Fitting a minibinder to a charged enzyme surface

This site on a probable inosine/xanthosine triphosphatase mixes positively charged side chains with small nonpolar patches and exposed backbone. A binder has to cover that surface while making up for the water its polar groups give up.

Target sequence: MKIAIGSTNPTKVRAARNVLRKIYPRAEFIAREVSSGVPKQPHGDKQTRRGAVNRARRVREALRADLGVGLEAGIIETEYGMMTCAWVAIVDQSGRVGIGGSTNMLLPDEVAARLKAGDELGEAMDAFANIENVKHKMGAIGILTRGLSNRQRAYEQIVKLAVARFLWKDKYKK

Starting minibinder, 77 residues: DEDLRYALFNYQLQYYLNNEDKGVDPEDLARRAVAYHRSKGFRVDDVDEGLARGTRALLRAVENDNEDPEAAFREYF

The two are predicted to dock like this:
Amino acid sequence: MKIAIGSTNPTKVRAARNVLRKIYPRAEFIAREVSSGVPKQPHGDKQTRRGAVNRARRVREALRADLGVGLEAGIIETEYGMMTCAWVAIVDQSGRVGIGGSTNMLLPDEVAARLKAGDELGEAMDAFANIENVKHKMGAIGILTRGLSNRQRAYEQIVKLAVARFLWKDKYKK
Amino acid sequence: DEDLRYALFNYQLQYYLNNEDKGVDPEDLARRAVAYHRSKGFRVDDVDEGLARGTRALLRAVENDNEDPEAAFREYF
């Protein structure tokens, strides 16, 4: 069994592999960077989710895999302020899509202001980390929760949600 | 060969993820990647300076959680 991951980022690859090898213990994992078909920093759940699905489909087709996995993060505006979001899609050979979303975390006002001014989240978080004298590149989640969570744990949770439909094959309508 | 480049890159990434808690030596990793693919019937040369530099660049990129370690590898190999 071959599982293709539509990113070569080690956090995303580790998250997908750590979860899915518990379900598919003999699977071979192959990572390849593919285009998301959406902006580098997606805005809103719809755009972020589309990026995840595009990566999953494209990498599965490119590698002729049994499963393709796409992981995408973005930002959203809410009535409480600017928040993170993230989506994972898993696609099989028949076109079945498992999908999960999570990781809505409220961002500090100064981070939100930088995002509205055109910065990407990484740039805004670098500026925040410098002001607060935090040197570690743990991503927004690791920095803002002071290590209670991190980017890998967040993605692992979403991979678990996305795979759920494949654990119940005949219970989901195609 | 683009297929060989992807195979070497993916092997090295997966090996790193399995062994990162023990430390990974770039020269050993490059030799392991070559030996593995030879055992699978690929025609792959001994580790040259390009593969050695590419492997070091890959390891730096993964240690820094870069978004595209494959691009870092590809810069030299």

All structures and verdicts on binding here are computed predictions, not measurements. Each variant carries substitutions in the binder and is compared with the running best, initially the starting design.

Q: What do Phe9→Arg and Asp68→Ser do together? Phe9, in helix 1, rests on target Thr8, while loop residue Asp68 hydrogen-bonds to that threonine and lies near the like-charged target Glu33.

A: The modelled interface holds level, and the start remains the running best. Arg9 finds no lasting partner, Ser68 only grazes the target, and contacts along helix 1 rearrange. Relief of charge repulsion may offset the lost contacts.

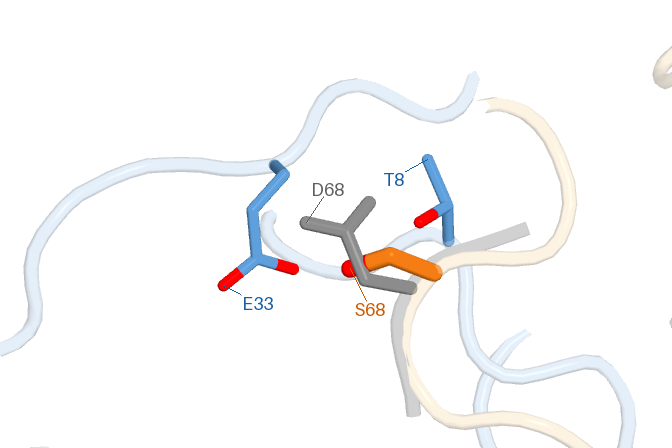
Asp68→Ser beside target Thr8 and Glu33, with the old side chain gray, the new one orange and target residues blue. In every panel, a dashed line is a polar contact in that particular model; some don't hold up in repeat predictions, and the text doesn't count them.

Q: What follows from Tyr6→Lys with Leu13→Val? In helix 1, Tyr6 lies against target Arg32 and Leu13 against target Val13.

A: This variant is a poorer predicted binder and cannot be placed reliably on the target. Lysine may repel the arginine and valine may fall short of its partner, but the pair does not separate these effects.

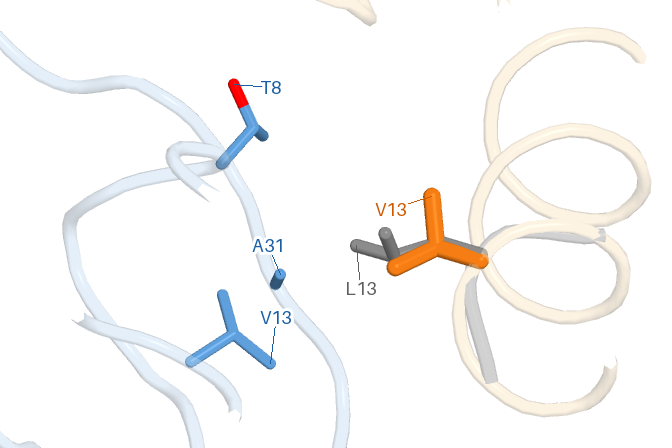
Leu13→Val overlaid on the starting pose, with target Thr8, Val13 and Ala31.

Q: How does helix 1 take Gln14→Ser and Glu20→Gln? Gln14 hydrogen-bonds to target Arg17, and Glu20 forms a salt bridge with target Arg14.

A: The modelled interface deteriorates sharply, leaving no dependable pose. Serine has less reach than glutamine, and glutamine lacks glutamate's charge, so the hold on both arginines may weaken at once.

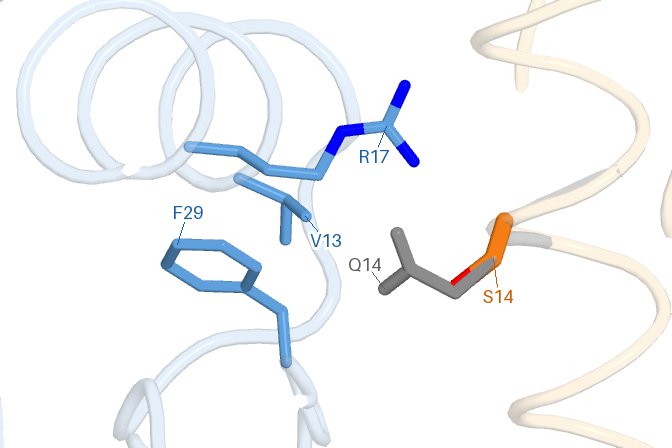
Gln14→Ser overlaid on the starting pose, with target Val13, Arg17 and Phe29.

Q: What about Leu13→Val alone, at the binder's contact with target Val13?

A: It gives a poorer predicted binder, again of uncertain placement, so this substitution is harmful without Lys6. Valine is shorter than leucine and less suited to a helix, which probably loosens this nonpolar contact.

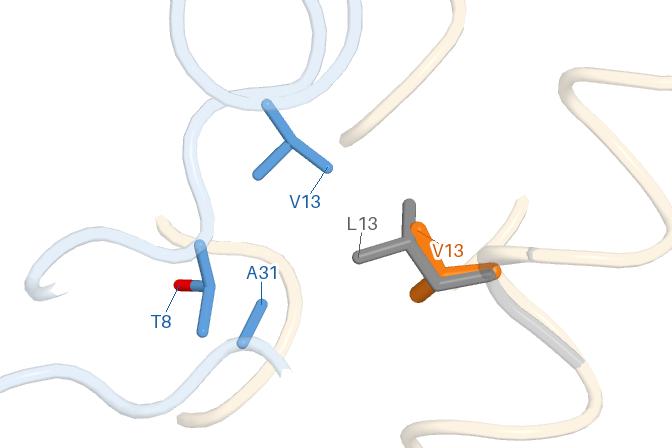
Leu13→Val alone, laid onto the starting pose near target Thr8, Val13 and Ala31.

Q: What happens with Tyr6→Leu, which replaces the ring lying against target Arg32?

A: The modelled interface improves greatly, and this variant becomes the running best. Leu6 keeps the arginine contact, while binder Gln14 and Glu70 gain hydrogen bonds to the backbone of target Phe29 and Glu33, respectively. Gln14 gives up a hydrogen bond to target Arg17. The more compact leucine may let the binder settle closer to the target's strand.

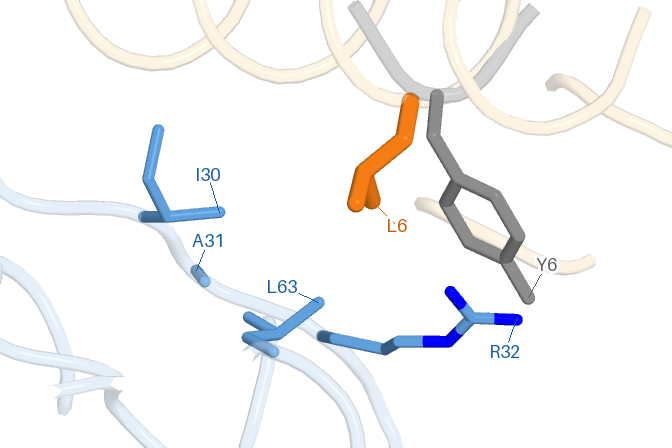
Tyr6→Leu among target Ile30, Ala31, Arg32 and Leu63.

Q: With Leu6 in place, what do Tyr16→Glu and Glu67→Asn do? Tyr16, in helix 1, skims target Arg14, while loop residue Glu67 touches target Asn9 and pairs with target Lys12.

A: Predicted binding is much poorer, and no trustworthy pose emerges. Shortening and neutralizing residue 67 may unsettle the loop, though the loss of the tyrosine could also contribute.

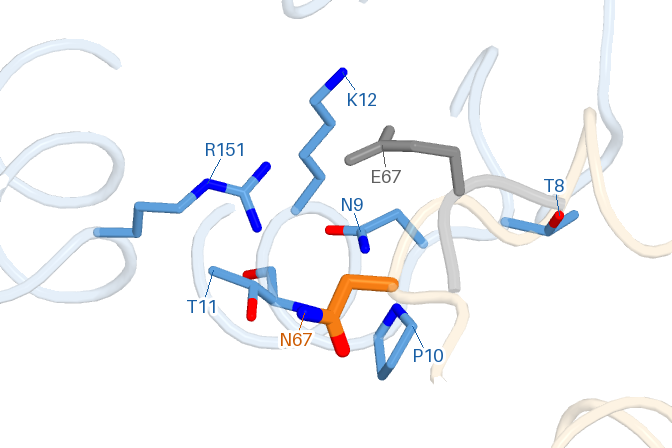
Glu67→Asn overlaid on the earlier pose, near target Asn9, Lys12 and Arg151.

Q: How do Asn18→Asp and Asn66→Glu fare? Asn18, in helix 1, hydrogen-bonds to target Arg17, and loop residue Asn66 bonds through its backbone to target Asn9.

A: The result is a better predicted binder, and both substitutions join Leu6 in the running best. Asp18 forms salt bridges with target Arg17 and Arg21, Glu66 keeps the backbone bond, and binder Gln14 regains its bond to target Arg17. Charge pairing by Asp18 is the likeliest reason, although neither substitution is tested alone.

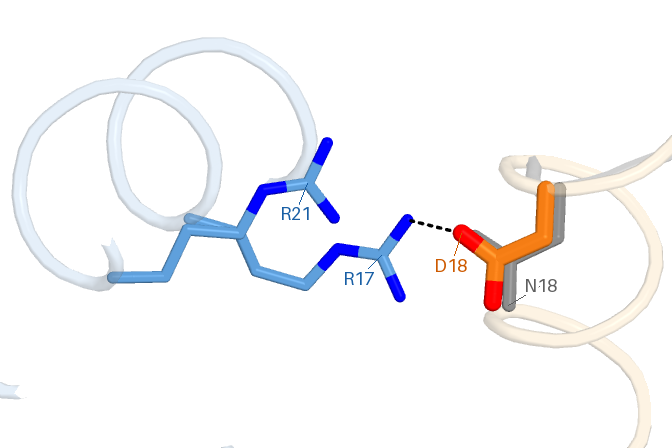
Asn18→Asp with target Arg17 and Arg21.

Q: What comes of Gln14→Phe? The glutamine now touches target Arg17 and Phe29, hydrogen-bonding to the former and to the backbone of the latter.

A: Predicted binding is about the same, so Gln14 stays. The ring lies against target Val13, Arg17 and Phe29, while binder Asp18 loses its bridge to target Arg21. Nonpolar contact appears to compensate for the missing polar bonds.

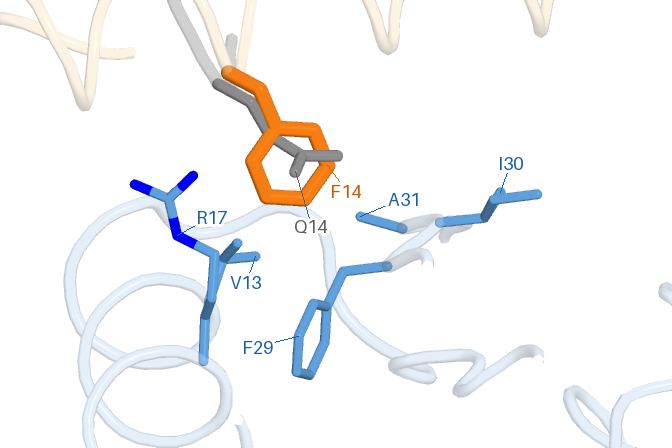
Gln14→Phe near target Val13, Arg17 and Phe29.

Q: What is the effect of Leu6→Tyr with Glu67→Asp? Leu6 sits against target Ile30 and Arg32, and Glu67 contacts target Asn9 and Lys12.

A: The modelled interface deteriorates markedly. Tyr6 touches only the arginine, and Asp67 has no salt bridge, just a backbone-to-backbone hydrogen bond with target Asn9. Undoing the favorable leucine could explain much of the decline, so the cost of the shorter acid is unknown.

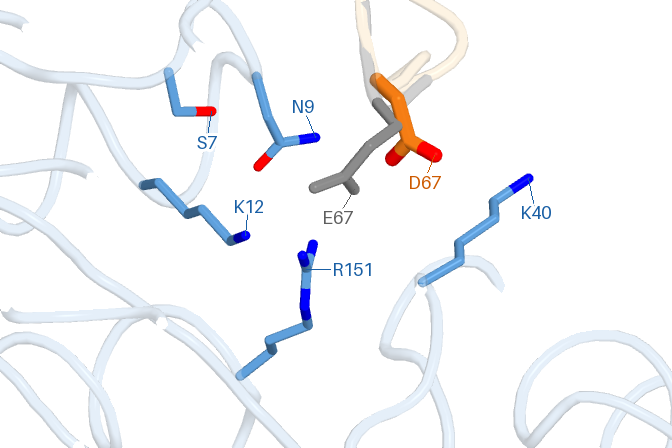
Glu67→Asp near target Asn9, Lys12 and Arg151.

Q: What about Pro26→Ala in helix 2 and Asp46→Pro in a loop, where neither original residue keeps contact with the target?

A: The modelled interface is essentially unchanged, and neither is carried forward. The new residues also make no lasting contact, and the fold seems to tolerate this pair of changes.

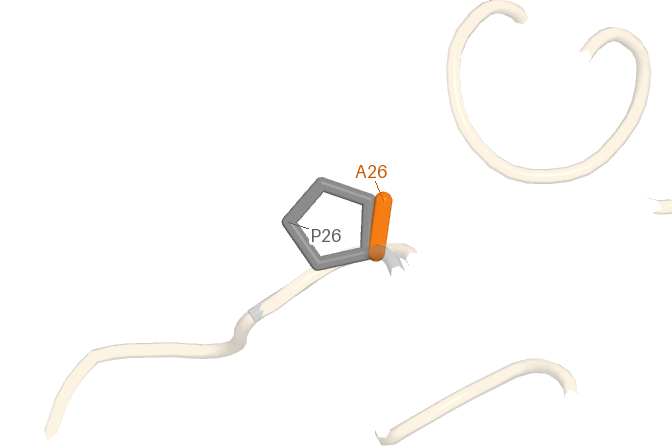
Pro26→Ala, with no target residue near enough to draw.

Q: How do Glu20→Trp and Glu67→Trp perform? These glutamates form salt bridges with target Arg14 and Lys12, respectively.

A: A far poorer predicted binder results. Trp20 hardly reaches its arginine, while Trp67 hydrogen-bonds to target Thr8 and lies across Thr8, Asn9 and Pro10. Both bridges vanish, and binder Leu17 leaves target Val13. The bulky rings probably disturb neighboring contacts as well as removing complementary charge.

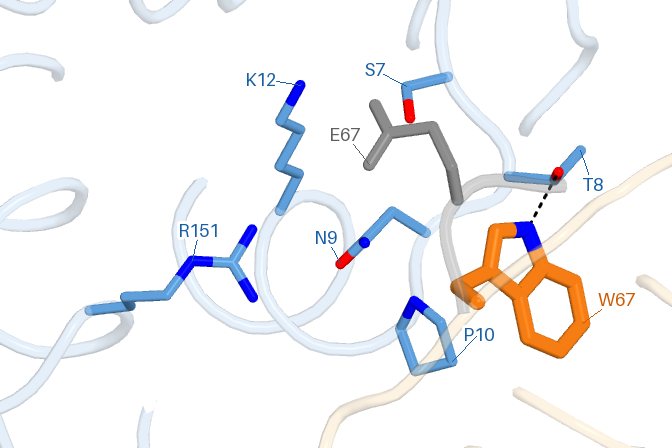
Glu67→Trp near target Thr8, Asn9, Pro10 and Lys12.

Q: What does Asn10→Tyr do? This helix 1 asparagine nestles against target Ile30 and Ala31 and hydrogen-bonds to the alanine's backbone.

A: The modelled interface deteriorates severely, and the binder's position becomes uncertain. A small amide suits an exposed strand edge, whereas tyrosine probably crowds it and cannot reproduce the bond.

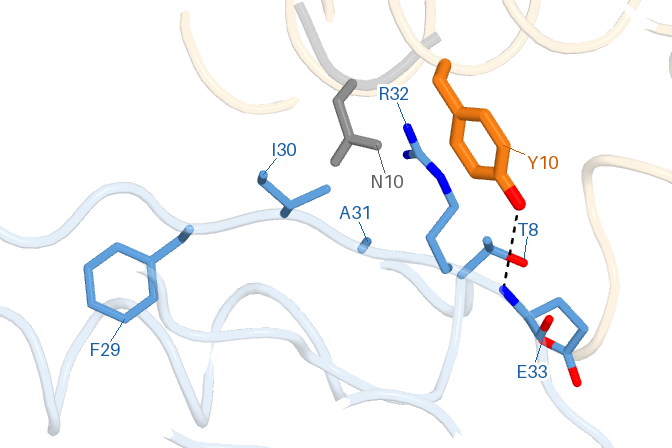
Asn10→Tyr beside target Phe29, Ile30, Ala31 and Arg32.

Q: What follows from Asn64→Gly in helix 3, where the asparagine brushes target Lys137?

A: Predicted binding scarcely moves, and the running best stands. Glycine makes no persistent contact, suggesting that the original touch contributes little.

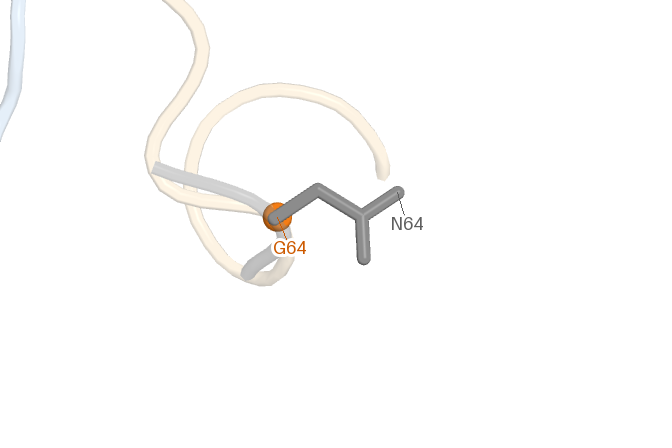
Asn64→Gly, with no target residue within drawing range.

Q: How does Leu17→Ile fare? This helix 1 leucine lies against target Val13, Arg14 and Arg17.

A: It makes a comparable predicted binder and is not adopted. Ile17 still touches target Val13 and Arg14, although binder Asp18 loses its bridge to target Arg21 and binder Asp68 its bond to target Thr8. An equally sized nonpolar side chain apparently covers enough of the patch.

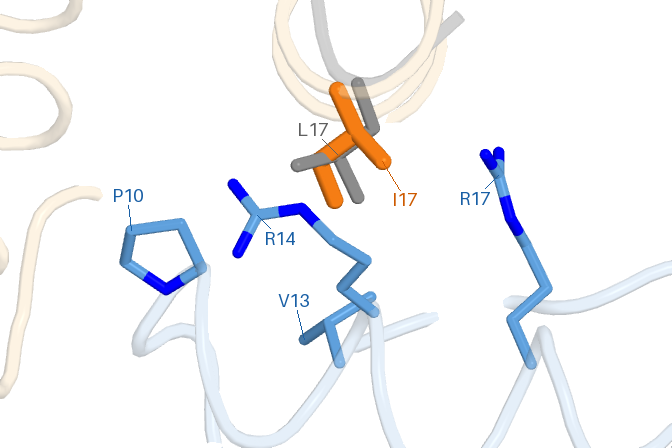
Leu17→Ile among target Pro10, Val13, Arg14 and Arg17.

Q: What happens with Val62→Met, where helix 3 meets target Pro10?

A: The modelled interface neither improves nor deteriorates appreciably, so Val62 remains. Methionine touches the same proline, while binder Gln14 loses contact with target Arg17. The longer side chain finds no extra partner, which may be why it adds nothing.

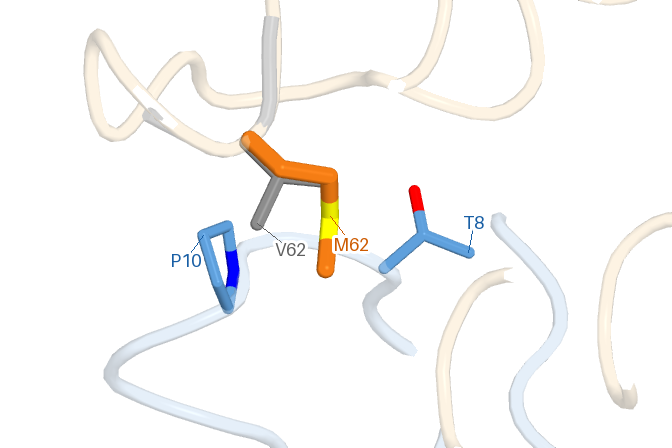
Val62→Met near target Thr8 and Pro10.

Q: What do His37→Ala and Asp68→Ser do together? His37, in helix 2, has no regular target partner, while Asp68 hydrogen-bonds to target Thr8 and lies against target Glu33.

A: Predicted binding stays level, and neither is kept. Ala37 remains out of contact, and Ser68 touches the target only lightly. Binder Glu67 trades its bridge to target Lys12 for a backbone bond to target Asn9, and binder Pro69 meets target Pro10. The loop seems able to exchange one set of contacts for another.

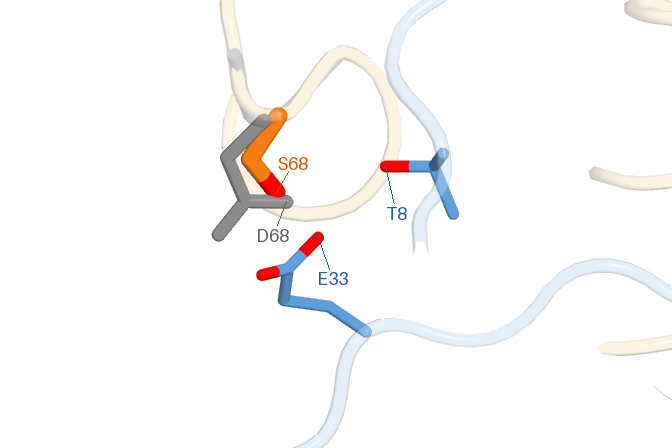
Asp68→Ser with target Thr8 and Glu33.

Q: What is the effect of Glu70→Asp in helix 4? The glutamate rests on target Thr8 and hydrogen-bonds to the backbone of target Glu33.

A: The modelled interface is much as before, and Glu70 stays. Asp70 keeps the threonine contact but loses the hydrogen bond. New contacts from binder Glu67 and Pro69 to target Asn9 and Pro10 may make up the difference.

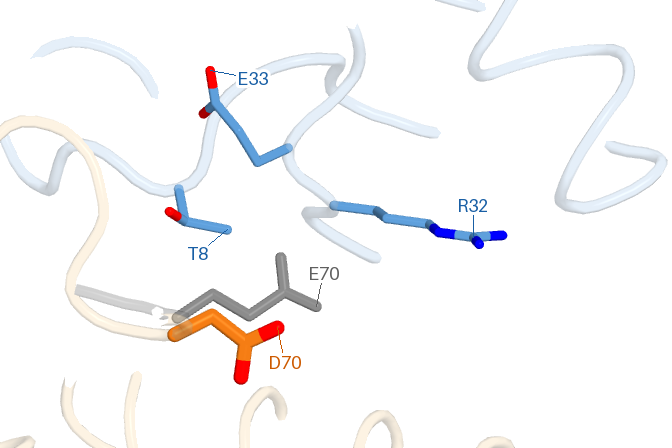
Glu70→Asp near target Thr8, Arg32 and Glu33.

Q: How do Gln14→Phe and Asp68→Ser combine? Gln14 hydrogen-bonds to target Arg17 and Phe29, and Asp68 to target Thr8.

A: Together they give a similar predicted binder, leaving the running best in place. Phe14 again covers target Val13, Arg17 and Phe29, Ser68 touches target Glu33, and the bridge to target Arg21 is lost. The gains and losses appear to balance.

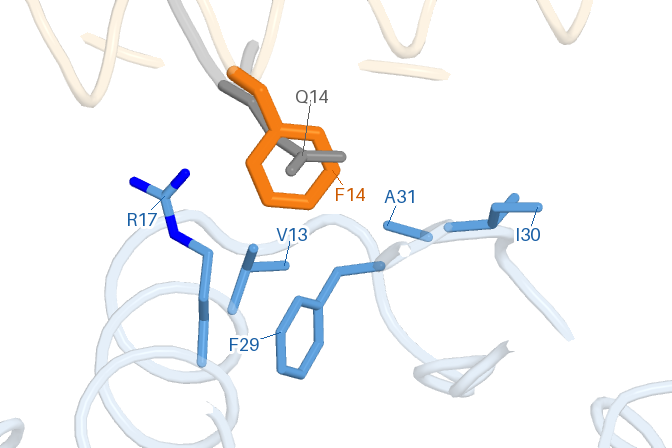
Gln14→Phe beside target Val13, Arg17, Phe29, Ile30 and Ala31.

The best design overall carries Tyr6→Leu, Asn18→Asp and Asn66→Glu. It is a far better predicted binder than the start, with a confidently modelled interface.

Final sequence: DEDLRLALFNYQLQYYLDNEDKGVDPEDLARRAVAYHRSKGFRVDDVDEGLARGTRALLRAVENDEEDPEAAFREYF

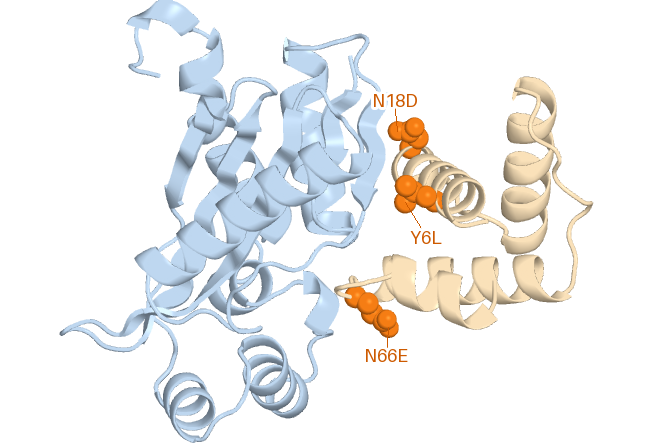
The whole final complex, with the target pale blue, the binder pale orange and side chains that differ from the start as orange spheres.

The predictions favor a binder whose first helix fits closely along the target's strand and neighboring helix. Position 6 does best with leucine against target Ile30 and Arg32, position 10 with a small amide that bonds to the strand backbone, and position 13 with leucine's reach toward target Val13. Position 14 accepts glutamine or phenylalanine, and position 17 leucine or isoleucine.

Around that core, the predictions favor acids facing the target's positive charges: Asp18 toward target Arg17 and Arg21, Glu20 toward target Arg14, and Glu67 near target Asn9 and Lys12. That evidence comes from paired substitutions, and the bridges to target Arg21 and Lys12 can each lapse without evident cost. Binder Asp65 also engages target Asn9, Thr11 and Arg151, though no variant tests it. Positions 62, 64, 68 and 70 tolerate the alternatives tried. The predictions argue against tyrosine at 6 or 10, valine at 13, and combinations that strip the acid from 20 or 67.